Refining a nanobody against a Bacteroidia thioredoxin

The target, a thioredoxin from Bacteroidia: MSKRFYRIVKSGRPILVDFYADWCIPCRLMPPVLKEVKVQYKEKVRIIKVNVDHYPDIATRYHIHNIPAVLLFHDGKIKWSGVGVQKLTDISIALKEILI

The starting binder, a nanobody: QVQLQESGGGLVQPGGSLRLSCAASGSISRFNSLGWYRQDPGKGRELVALISSGGKTDYAGSVKGRFTISRDNAKNTVYLEMSSLKPEDTAVYYCNATLERGFEIGPDFWGQGTQVTVSS

The predicted pose of the binder on its target:
Amino acid sequence: MSKRFYRIVKSGRPILVDFYADWCIPCRLMPPVLKEVKVQYKEKVRIIKVNVDHYPDIATRYHIHNIPAVLLFHDGKIKWSGVGVQKLTDISIALKEILI
Amino acid sequence: QVQLQESGGGLVQPGGSLRLSCAASGSISRFNSLGWYRQDPGKGRELVALISSGGKTDYAGSVKGRFTISRDNAKNTVYLEMSSLKPEDTAVYYCNATLERGFEIGPDFWGQGTQVTVSS
Repeated sequence: MSKRFYRIVKSGRPILVDFYADWCIPCRLMPPVLKEVKVQYKEKVRIIKVNVDHYPDIATRYHIHNIPAVLLFHDGKIKWSGVGVQKLTDISIALKEILI
Repeated sequence: QVQLQESGGGLVQPGGSLRLSCAASGSISRFNSLGWYRQDPGKGRELVALISSGGKTDYAGSVKGRFTISRDNAKNTVYLEMSSLKPEDTAVYYCNATLERGFEIGPDFWGQGTQVTVSS
């Protein structure tokens, strides 16, 4: 089990989780978007990546059946999710609803 | 520090074949993902093929059925076998390797590129 993952998503700030696999070509469209999110929100959001082939138990728990996929956690609870390649604007809208 | 060096590029007629190689200075078994990109002058790099450490692959639609990526961990080499080459495959081809660092973004490594030219 991935105890470190669960500690991170409960850490008290928003955690953006990118689910990917090493062979997944559409997944490679996400890193530029995540970089822009990090530039815009800096320390207000933490971004982590989960390889679904290396952490199948996490992928199963959150019902990740298609990649790429993105989950936004706050205080251990999912606040938003997106399946497929996400845009900066989609993520920013979700982050604005939980950041103060 | 890992260094990647591509080879096998050259001039070939349409319909021809080439095999690109990417030799690593360290063990490629440590890399989570290996891939080939290509780039036309003045454009961004296009992802062509990926291979995971477990041997799963994916290809850009434009090359599917014509290109094959493979890895040989014992030789520390990744290959791109290209067949049925077309003029639009003309590009500089780059080898890429990535490492996973738990849940953090890991480092990328790039080769210097090898030119492939498909021309009659």

Residues are numbered sequentially along each chain, not by an antibody convention. At one end of the site, the target's Asp22, Trp23, Ile25 and Arg28 meet the binder's CDR1 and CDR2 loops and nearby framework. At the other, the binder's CDR3 lies along the target strand bearing Lys49 and reaches the helix bearing Arg4 and Phe5. All structures and changes in binding here come from computation, not experiment. Each round mutates the binder and compares the result with the running best.

1. What happens with Ser52Lys + Glu100Gln + Phe103Met? Binding is predicted to suffer greatly. Originally, Ser52 rests against the target's Asp22 and Trp23, Glu100 hydrogen-bonds to its Asn51 and His54, and Phe103 nestles among its Arg4, Phe5, Ile48, Val50, Tyr55 and Ile58. The variant cannot be placed reliably, and no single mutation can be blamed. The starting design stays.

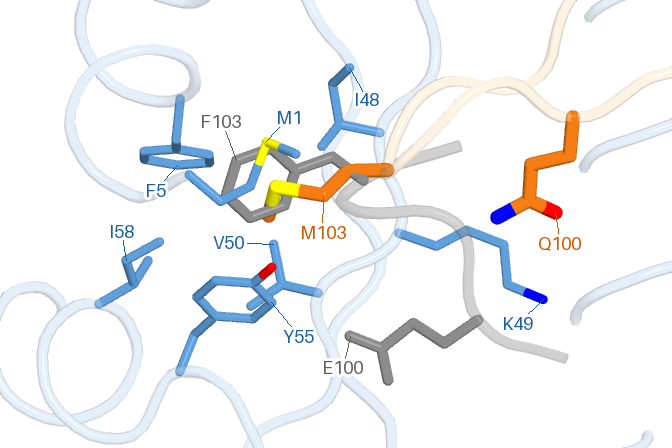
Phe103Met and Glu100Gln near the target's Phe5, Lys49 and Tyr55, with old side chains gray, new ones orange and target residues blue. Only one of the repeated predictions is pictured each time, with dashes for its possible hydrogen bonds; the text follows the consensus of the predictions, so the two can differ.

2. How does Asn32Ser in CDR1 fare? It is expected to help. Asparagine only grazes the target's Asp22 and His54, whereas serine hydrogen-bonds to Asp22. The short hydroxyl side chain seems better placed for that acid, and this variant becomes the running best.

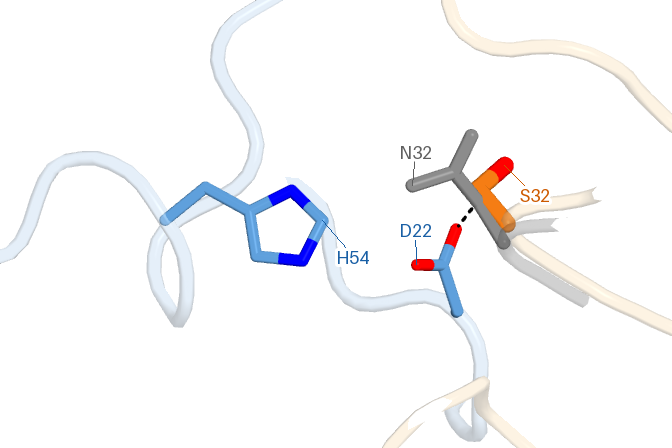
Asn32Ser beside the target's Asp22 and His54.

3. What does Phe103Tyr do in CDR3? The modelled interaction gets much weaker, and the mutation is dropped. Phenylalanine occupies a largely hydrophobic pocket, while the tyrosine variant finds no dependable position. The added hydroxyl may lack room or a hydrogen-bond partner there.

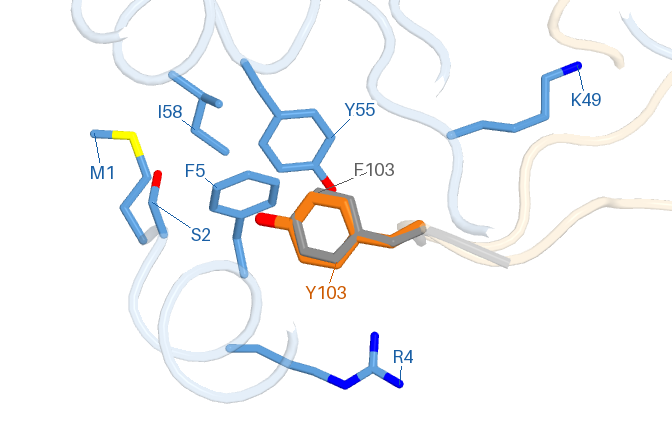
Phe103Tyr near the target's Arg4, Phe5, Tyr55 and Ile58.

4. What about Ser33Arg in CDR1? It is predicted to impair binding severely and is set aside. Serine hydrogen-bonds to the target's Arg28 and the backbone of Asp22. Arginine might bring an unbalanced positive charge near Arg28, although the variant's placement is too uncertain to confirm this.

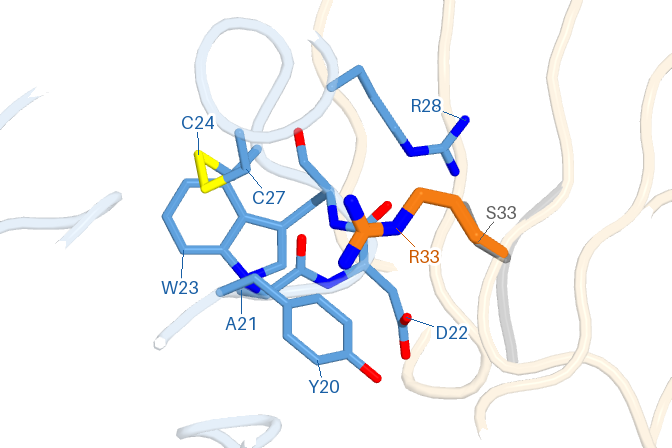
Ser33Arg, with the variant laid onto the earlier design's pose, near the target's Asp22, Trp23 and Arg28.

5. How does the target take Ile105Tyr in CDR3? The modelled interaction gets stronger. Isoleucine leans only on the target's Lys49. Tyrosine keeps that contact, reaches Pro31 and hydrogen-bonds to Asp18, so a ring with a polar tip appears to fit this mixed surface. The binder's Glu100 also gains a hydrogen bond to the target's Tyr20. The mutation joins the running best.

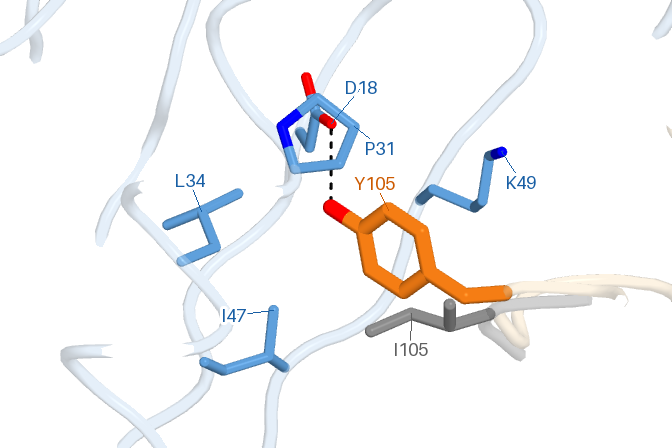
Ile105Tyr among the target's Asp18, Pro31 and Lys49.

6. With Tyr105 present, what does Ser33Arg do? It is expected to hurt badly and is not kept. Arginine lies against the target's Asp22 and Arg28, giving up serine's hydrogen bonds and putting two positive charges together. The binder's Ser32 and Tyr37 also lose their hydrogen bonds to those two residues. These costs seem to outweigh a new backbone bond from the binder's Gly102 to the target's Lys49.

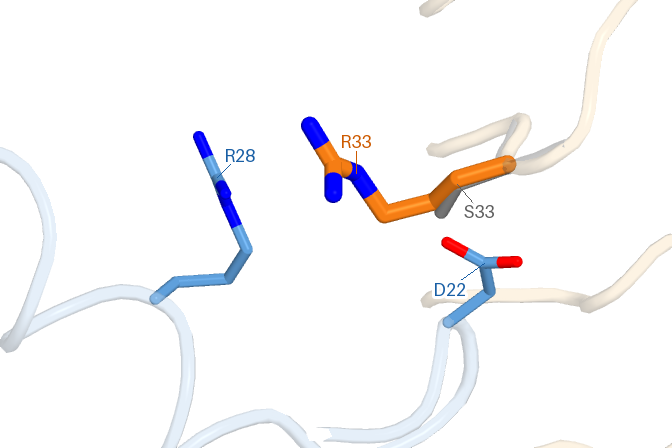
Ser33Arg beside the target's Asp22 and Arg28.

7. What follows from Lys56Trp in CDR2? Predicted binding falls sharply, so lysine stays. Its hydrocarbon stem lies on the target's Trp23 while its charged tip forms a salt bridge with Asp53. Tryptophan cannot supply that charge, a possible reason why the variant has no trustworthy docked position.

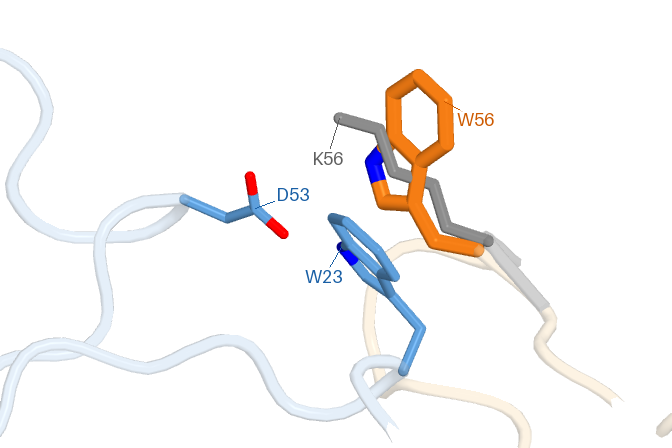
Lys56Trp, with the variant laid onto the earlier design's pose, near the target's Trp23 and Asp53.

8. What is the effect of Glu100Asp in CDR3? It is predicted to improve binding. Glutamate hydrogen-bonds to the target's Tyr20, Asn51 and His54 but sits near the negative Asp22. The shorter aspartate merely brushes Lys49 and His54. The binder's Gly102 gains a backbone bond to Lys49, though Phe103 loses touch with the target's Ile58. Reduced repulsion and a better-seated loop may repay the lost contacts. Asp100 is carried forward.

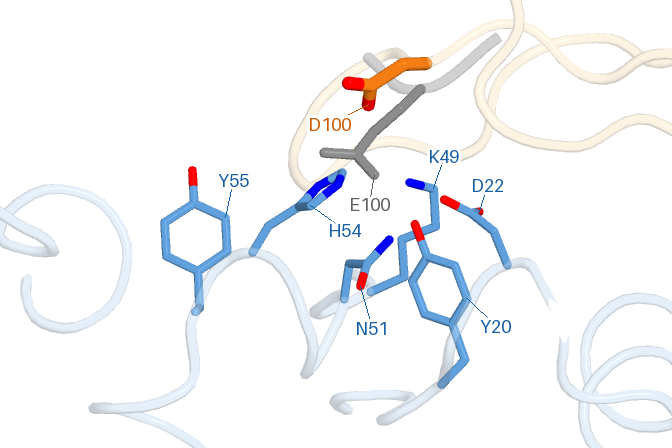
Glu100Asp near the target's Tyr20, Asp22, Asn51 and His54.

9. How does Ser52Asp in CDR2 turn out? The modelled interaction gets weaker, and serine is retained. Both residues touch the target's Asp22 and Trp23, but aspartate puts a negative charge near its Asp53, and the binder's Lys56 loses its salt bridge there. This acidic patch probably disfavors another acid.

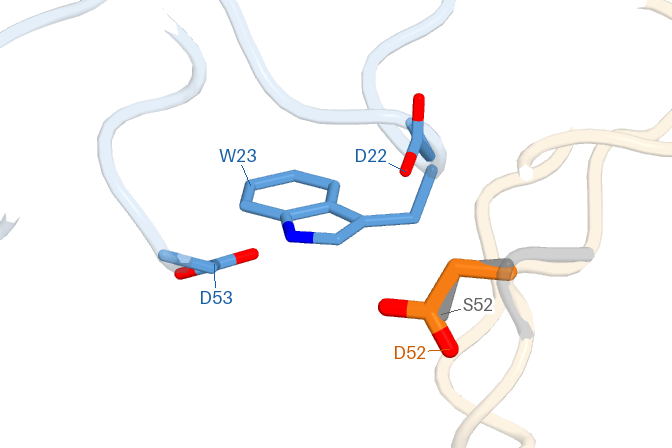
Ser52Asp beside the target's Asp22, Trp23 and Asp53.

10. What comes of Ser29Thr in CDR1? Predicted binding is essentially unchanged. Neither residue makes lasting contact with the target, so the extra methyl group presumably matters little. The running best stands.

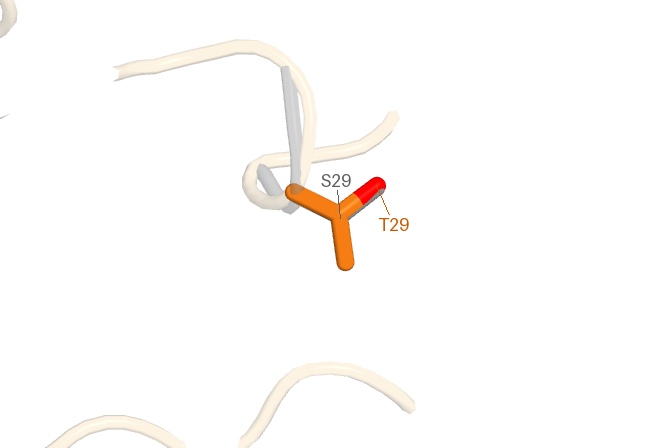
Ser29Thr, with no target residue close enough to be drawn.

11. What happens with Phe103Gln? It is expected to hurt greatly and is discarded. Glutamine preserves the backbone hydrogen bond to the target's Lys49 and still touches Arg4, but abandons Phe5, Ile48, Val50 and Tyr55. The binder's Ser32 also loses its hydrogen bond. Backbone pairing apparently cannot replace a ring that fills the pocket.

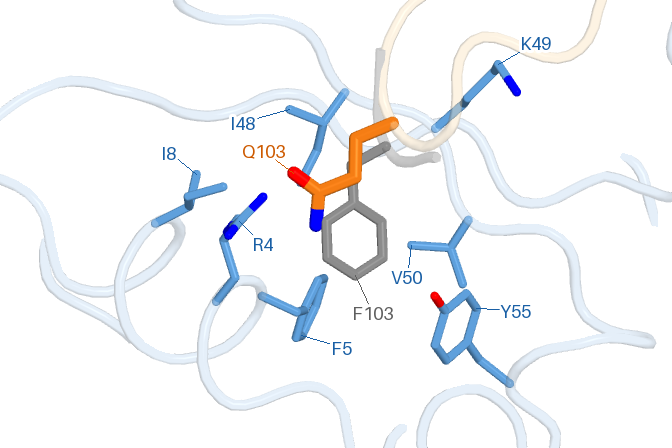
Phe103Gln among the target's Arg4, Phe5, Ile48, Val50 and Tyr55.

12. And Gly106Gln in CDR3? The modelled interaction gets far weaker, so glycine remains. Glycine skims the target's Lys49, while glutamine finds no stable partner. The binder's Gly102 loses its backbone bond to Lys49, even as Asp100 gains hydrogen bonds to the target's Asn51 and His54. The loop may need glycine's flexibility to lie along the strand.

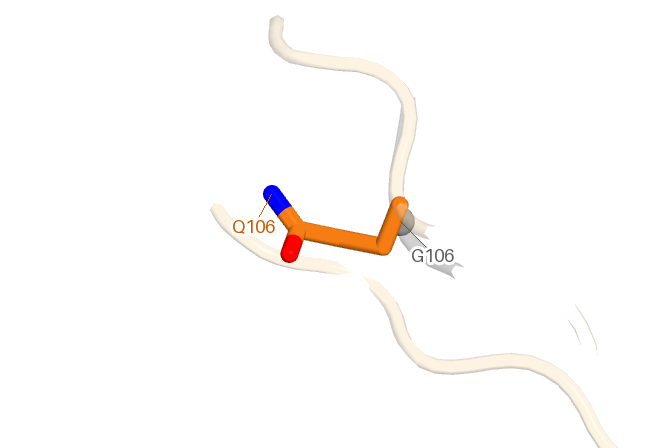
Gly106Gln, with no target residue near enough to be shown.

13. What do Thr57Arg + Thr98Gln + Phe103Ser do together? They are predicted to impair binding heavily, and none is kept. Position 57 loses a faint contact with the target's Trp23, and position 98 trades one with Arg28 for one with Lys35. Ser103 holds only the backbone bond to Lys49. The vacated pocket is a likely cause, given round 11, but this round cannot separate the mutations.

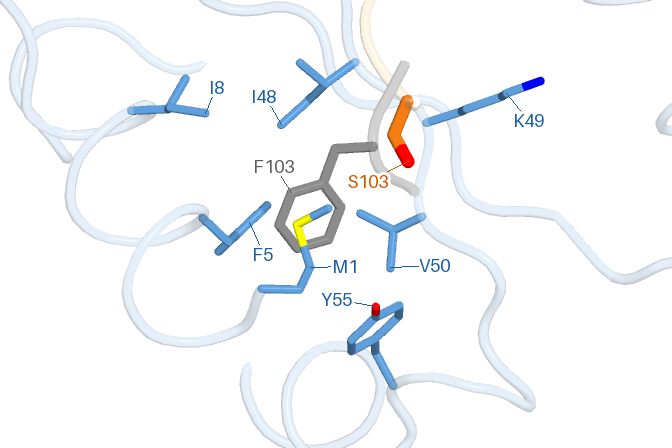
Phe103Ser near the target's Phe5, Ile48, Lys49, Val50 and Tyr55.

14. How does Ser33Arg + Asp58Gly + Asp108Glu fare? The combination is expected to help. Arg33 again lies against the target's Asp22 and Arg28, and the hydrogen bonds from the binder's positions 32, 33 and 37 vanish. Gly58 gives up most of aspartate's contact with the target's Trp23 and Ile25. However, Glu108 forms a salt bridge with Arg28, where the shorter aspartate had no regular contact. That acid may offset the neighboring positive charges, but no mutation can be credited alone. All three enter the running best.

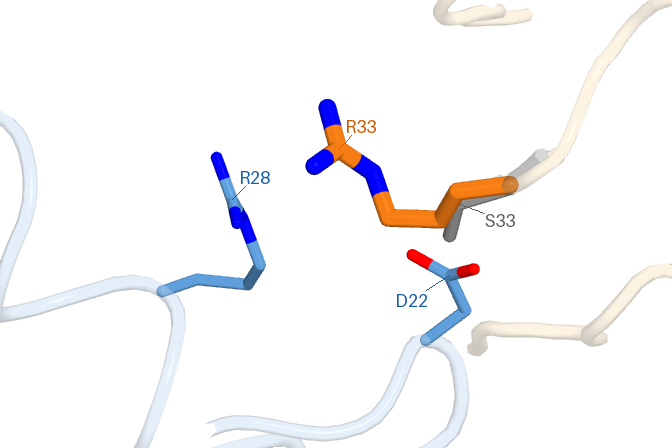
Ser33Arg against the target's Asp22 and Arg28.

15. What does Tyr105Gln do? Binding is predicted to stay about level, and tyrosine is kept. Glutamine loses the target's Asp18 and Pro31 and hardly reaches Lys49. The binder's Gly102 and Glu104 lose backbone bonds to Lys49, and Glu104 loses its salt bridge with the target's Arg46. The contacts do not explain why this costs so little.

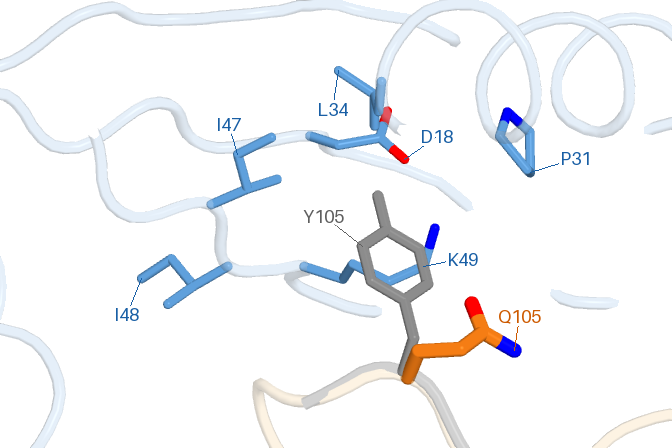
Tyr105Gln near the target's Asp18, Pro31 and Lys49.

16. What is the result of Leu50Trp in CDR2? Predicted binding drops steeply, so leucine stays. Leucine spans the target's Trp23, Ile25 and Arg28, whereas tryptophan touches Asp22 and Trp23. The binder's Lys56 also comes off Trp23, suggesting that the bulky ring forces the surfaces to shift.

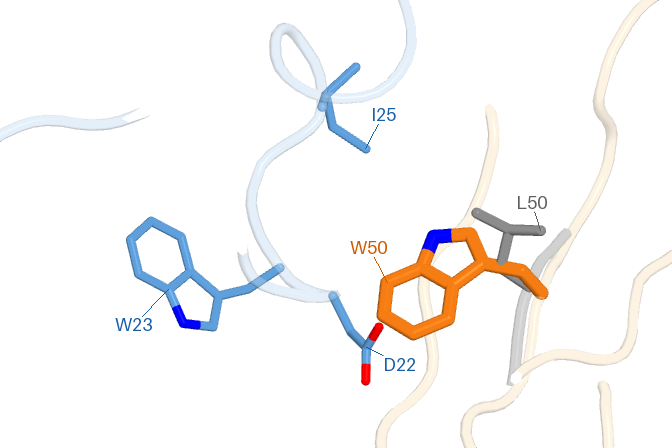
Leu50Trp, with the old binder laid onto the new pose, near the target's Asp22, Trp23 and Ile25.

17. What about Leu50Tyr? This is also expected to hurt badly and is dropped. Tyrosine meets the target's Asp22 and Trp23 but loses Ile25 and Arg28, as does the binder's framework residue Leu47. The binder's Tyr37 regains its bond to Arg28, apparently too little to replace the lost packing.

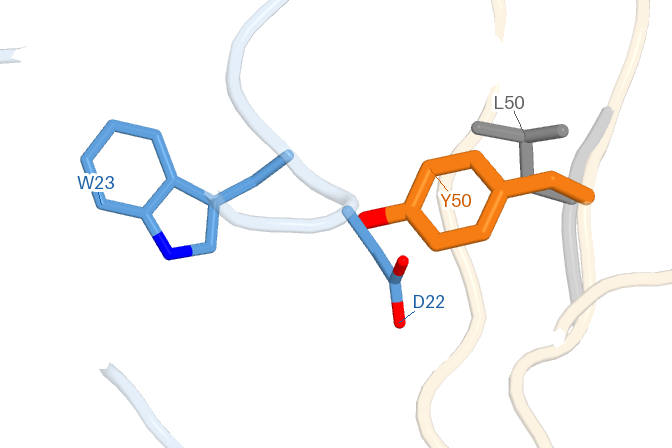
Leu50Tyr, with the old binder laid onto the new pose, beside the target's Asp22 and Trp23.

18. How does Leu50Lys turn out? The modelled interaction gets much weaker, leaving the running best as it is. Lysine forms a salt bridge with the target's Asp22 but surrenders leucine's contacts, and the binder's Arg33 and Leu47 are displaced from their usual partners. A compact hydrophobic fit seems to matter more here than an ion pair.

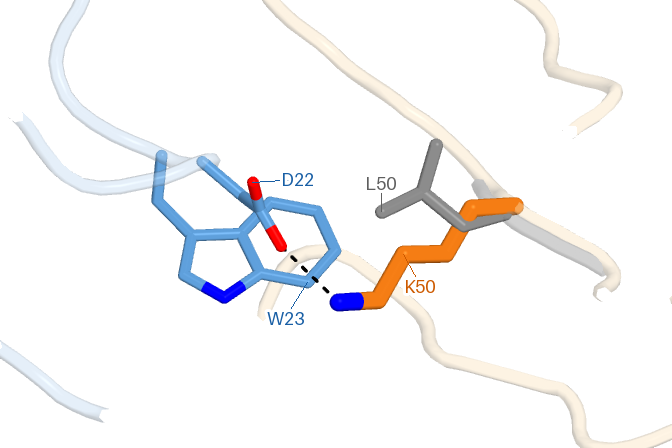
Leu50Lys, with the old binder laid onto the new pose, next to the target's Asp22 and Trp23.

19. What happens with Ser52Asp + Gly58Lys + Tyr105Trp? The set is predicted to impair binding severely and is not adopted. Beforehand, Ser52 touches the target's Asp22, Gly58 grazes its Trp23 and Ile25, and Tyr105 hydrogen-bonds to its Asp18. No reliable complex emerges to compare. Ser52Asp was unfavorable alone in round 9, but the roles of the other two are unresolved.

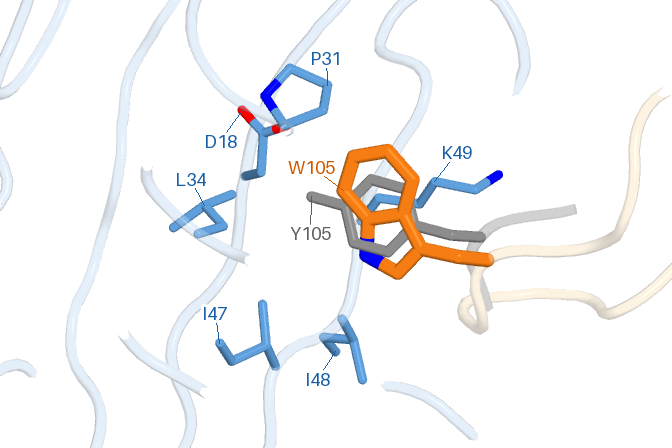
Tyr105Trp near the target's Asp18, Pro31 and Lys49.

The overall best is the design from round 14, carrying Asn32Ser + Ser33Arg + Asp58Gly + Glu100Asp + Ile105Tyr + Asp108Glu. It is predicted to bind far better than the start, and its interface is modelled with confidence.

Its sequence: QVQLQESGGGLVQPGGSLRLSCAASGSISRFSRLGWYRQDPGKGRELVALISSGGKTGYAGSVKGRFTISRDNAKNTVYLEMSSLKPEDTAVYYCNATLDRGFEYGPEFWGQGTQVTVSS

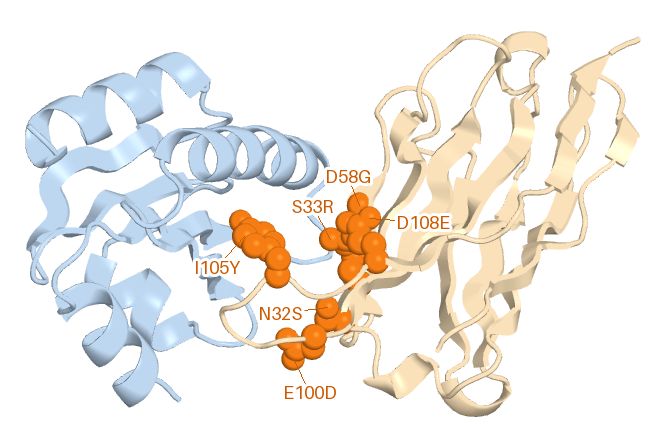
The whole final complex, with the target pale blue, the binder pale orange and side chains that differ from the start as orange spheres.

For this target, the predictions favor two hydrophobic anchors on the binder: Phe103 in the pocket around the target's Phe5, Ile48, Val50 and Tyr55, and Leu50, flanked by Leu47, on the patch around its Ile25 and Arg28. They also favor a CDR3 backbone paired with the target's Lys49, with glycine at 106 and a short acid at 100. Tyrosine suits position 105, though glutamine does about as well.

The favored binder also complements the target's charges, with Lys56 facing Asp53, Glu104 facing Arg4 and Arg46, and Glu108 facing Arg28. Serine is preferred at 32, although its hydrogen bond is absent from the final model. Arg33 appears in a favored design only alongside Gly58 and Glu108. The predictions argue against introducing it alone, and against polar replacements for Phe103, aromatic or positively charged residues at 50, an acid at 52 and tryptophan at 56.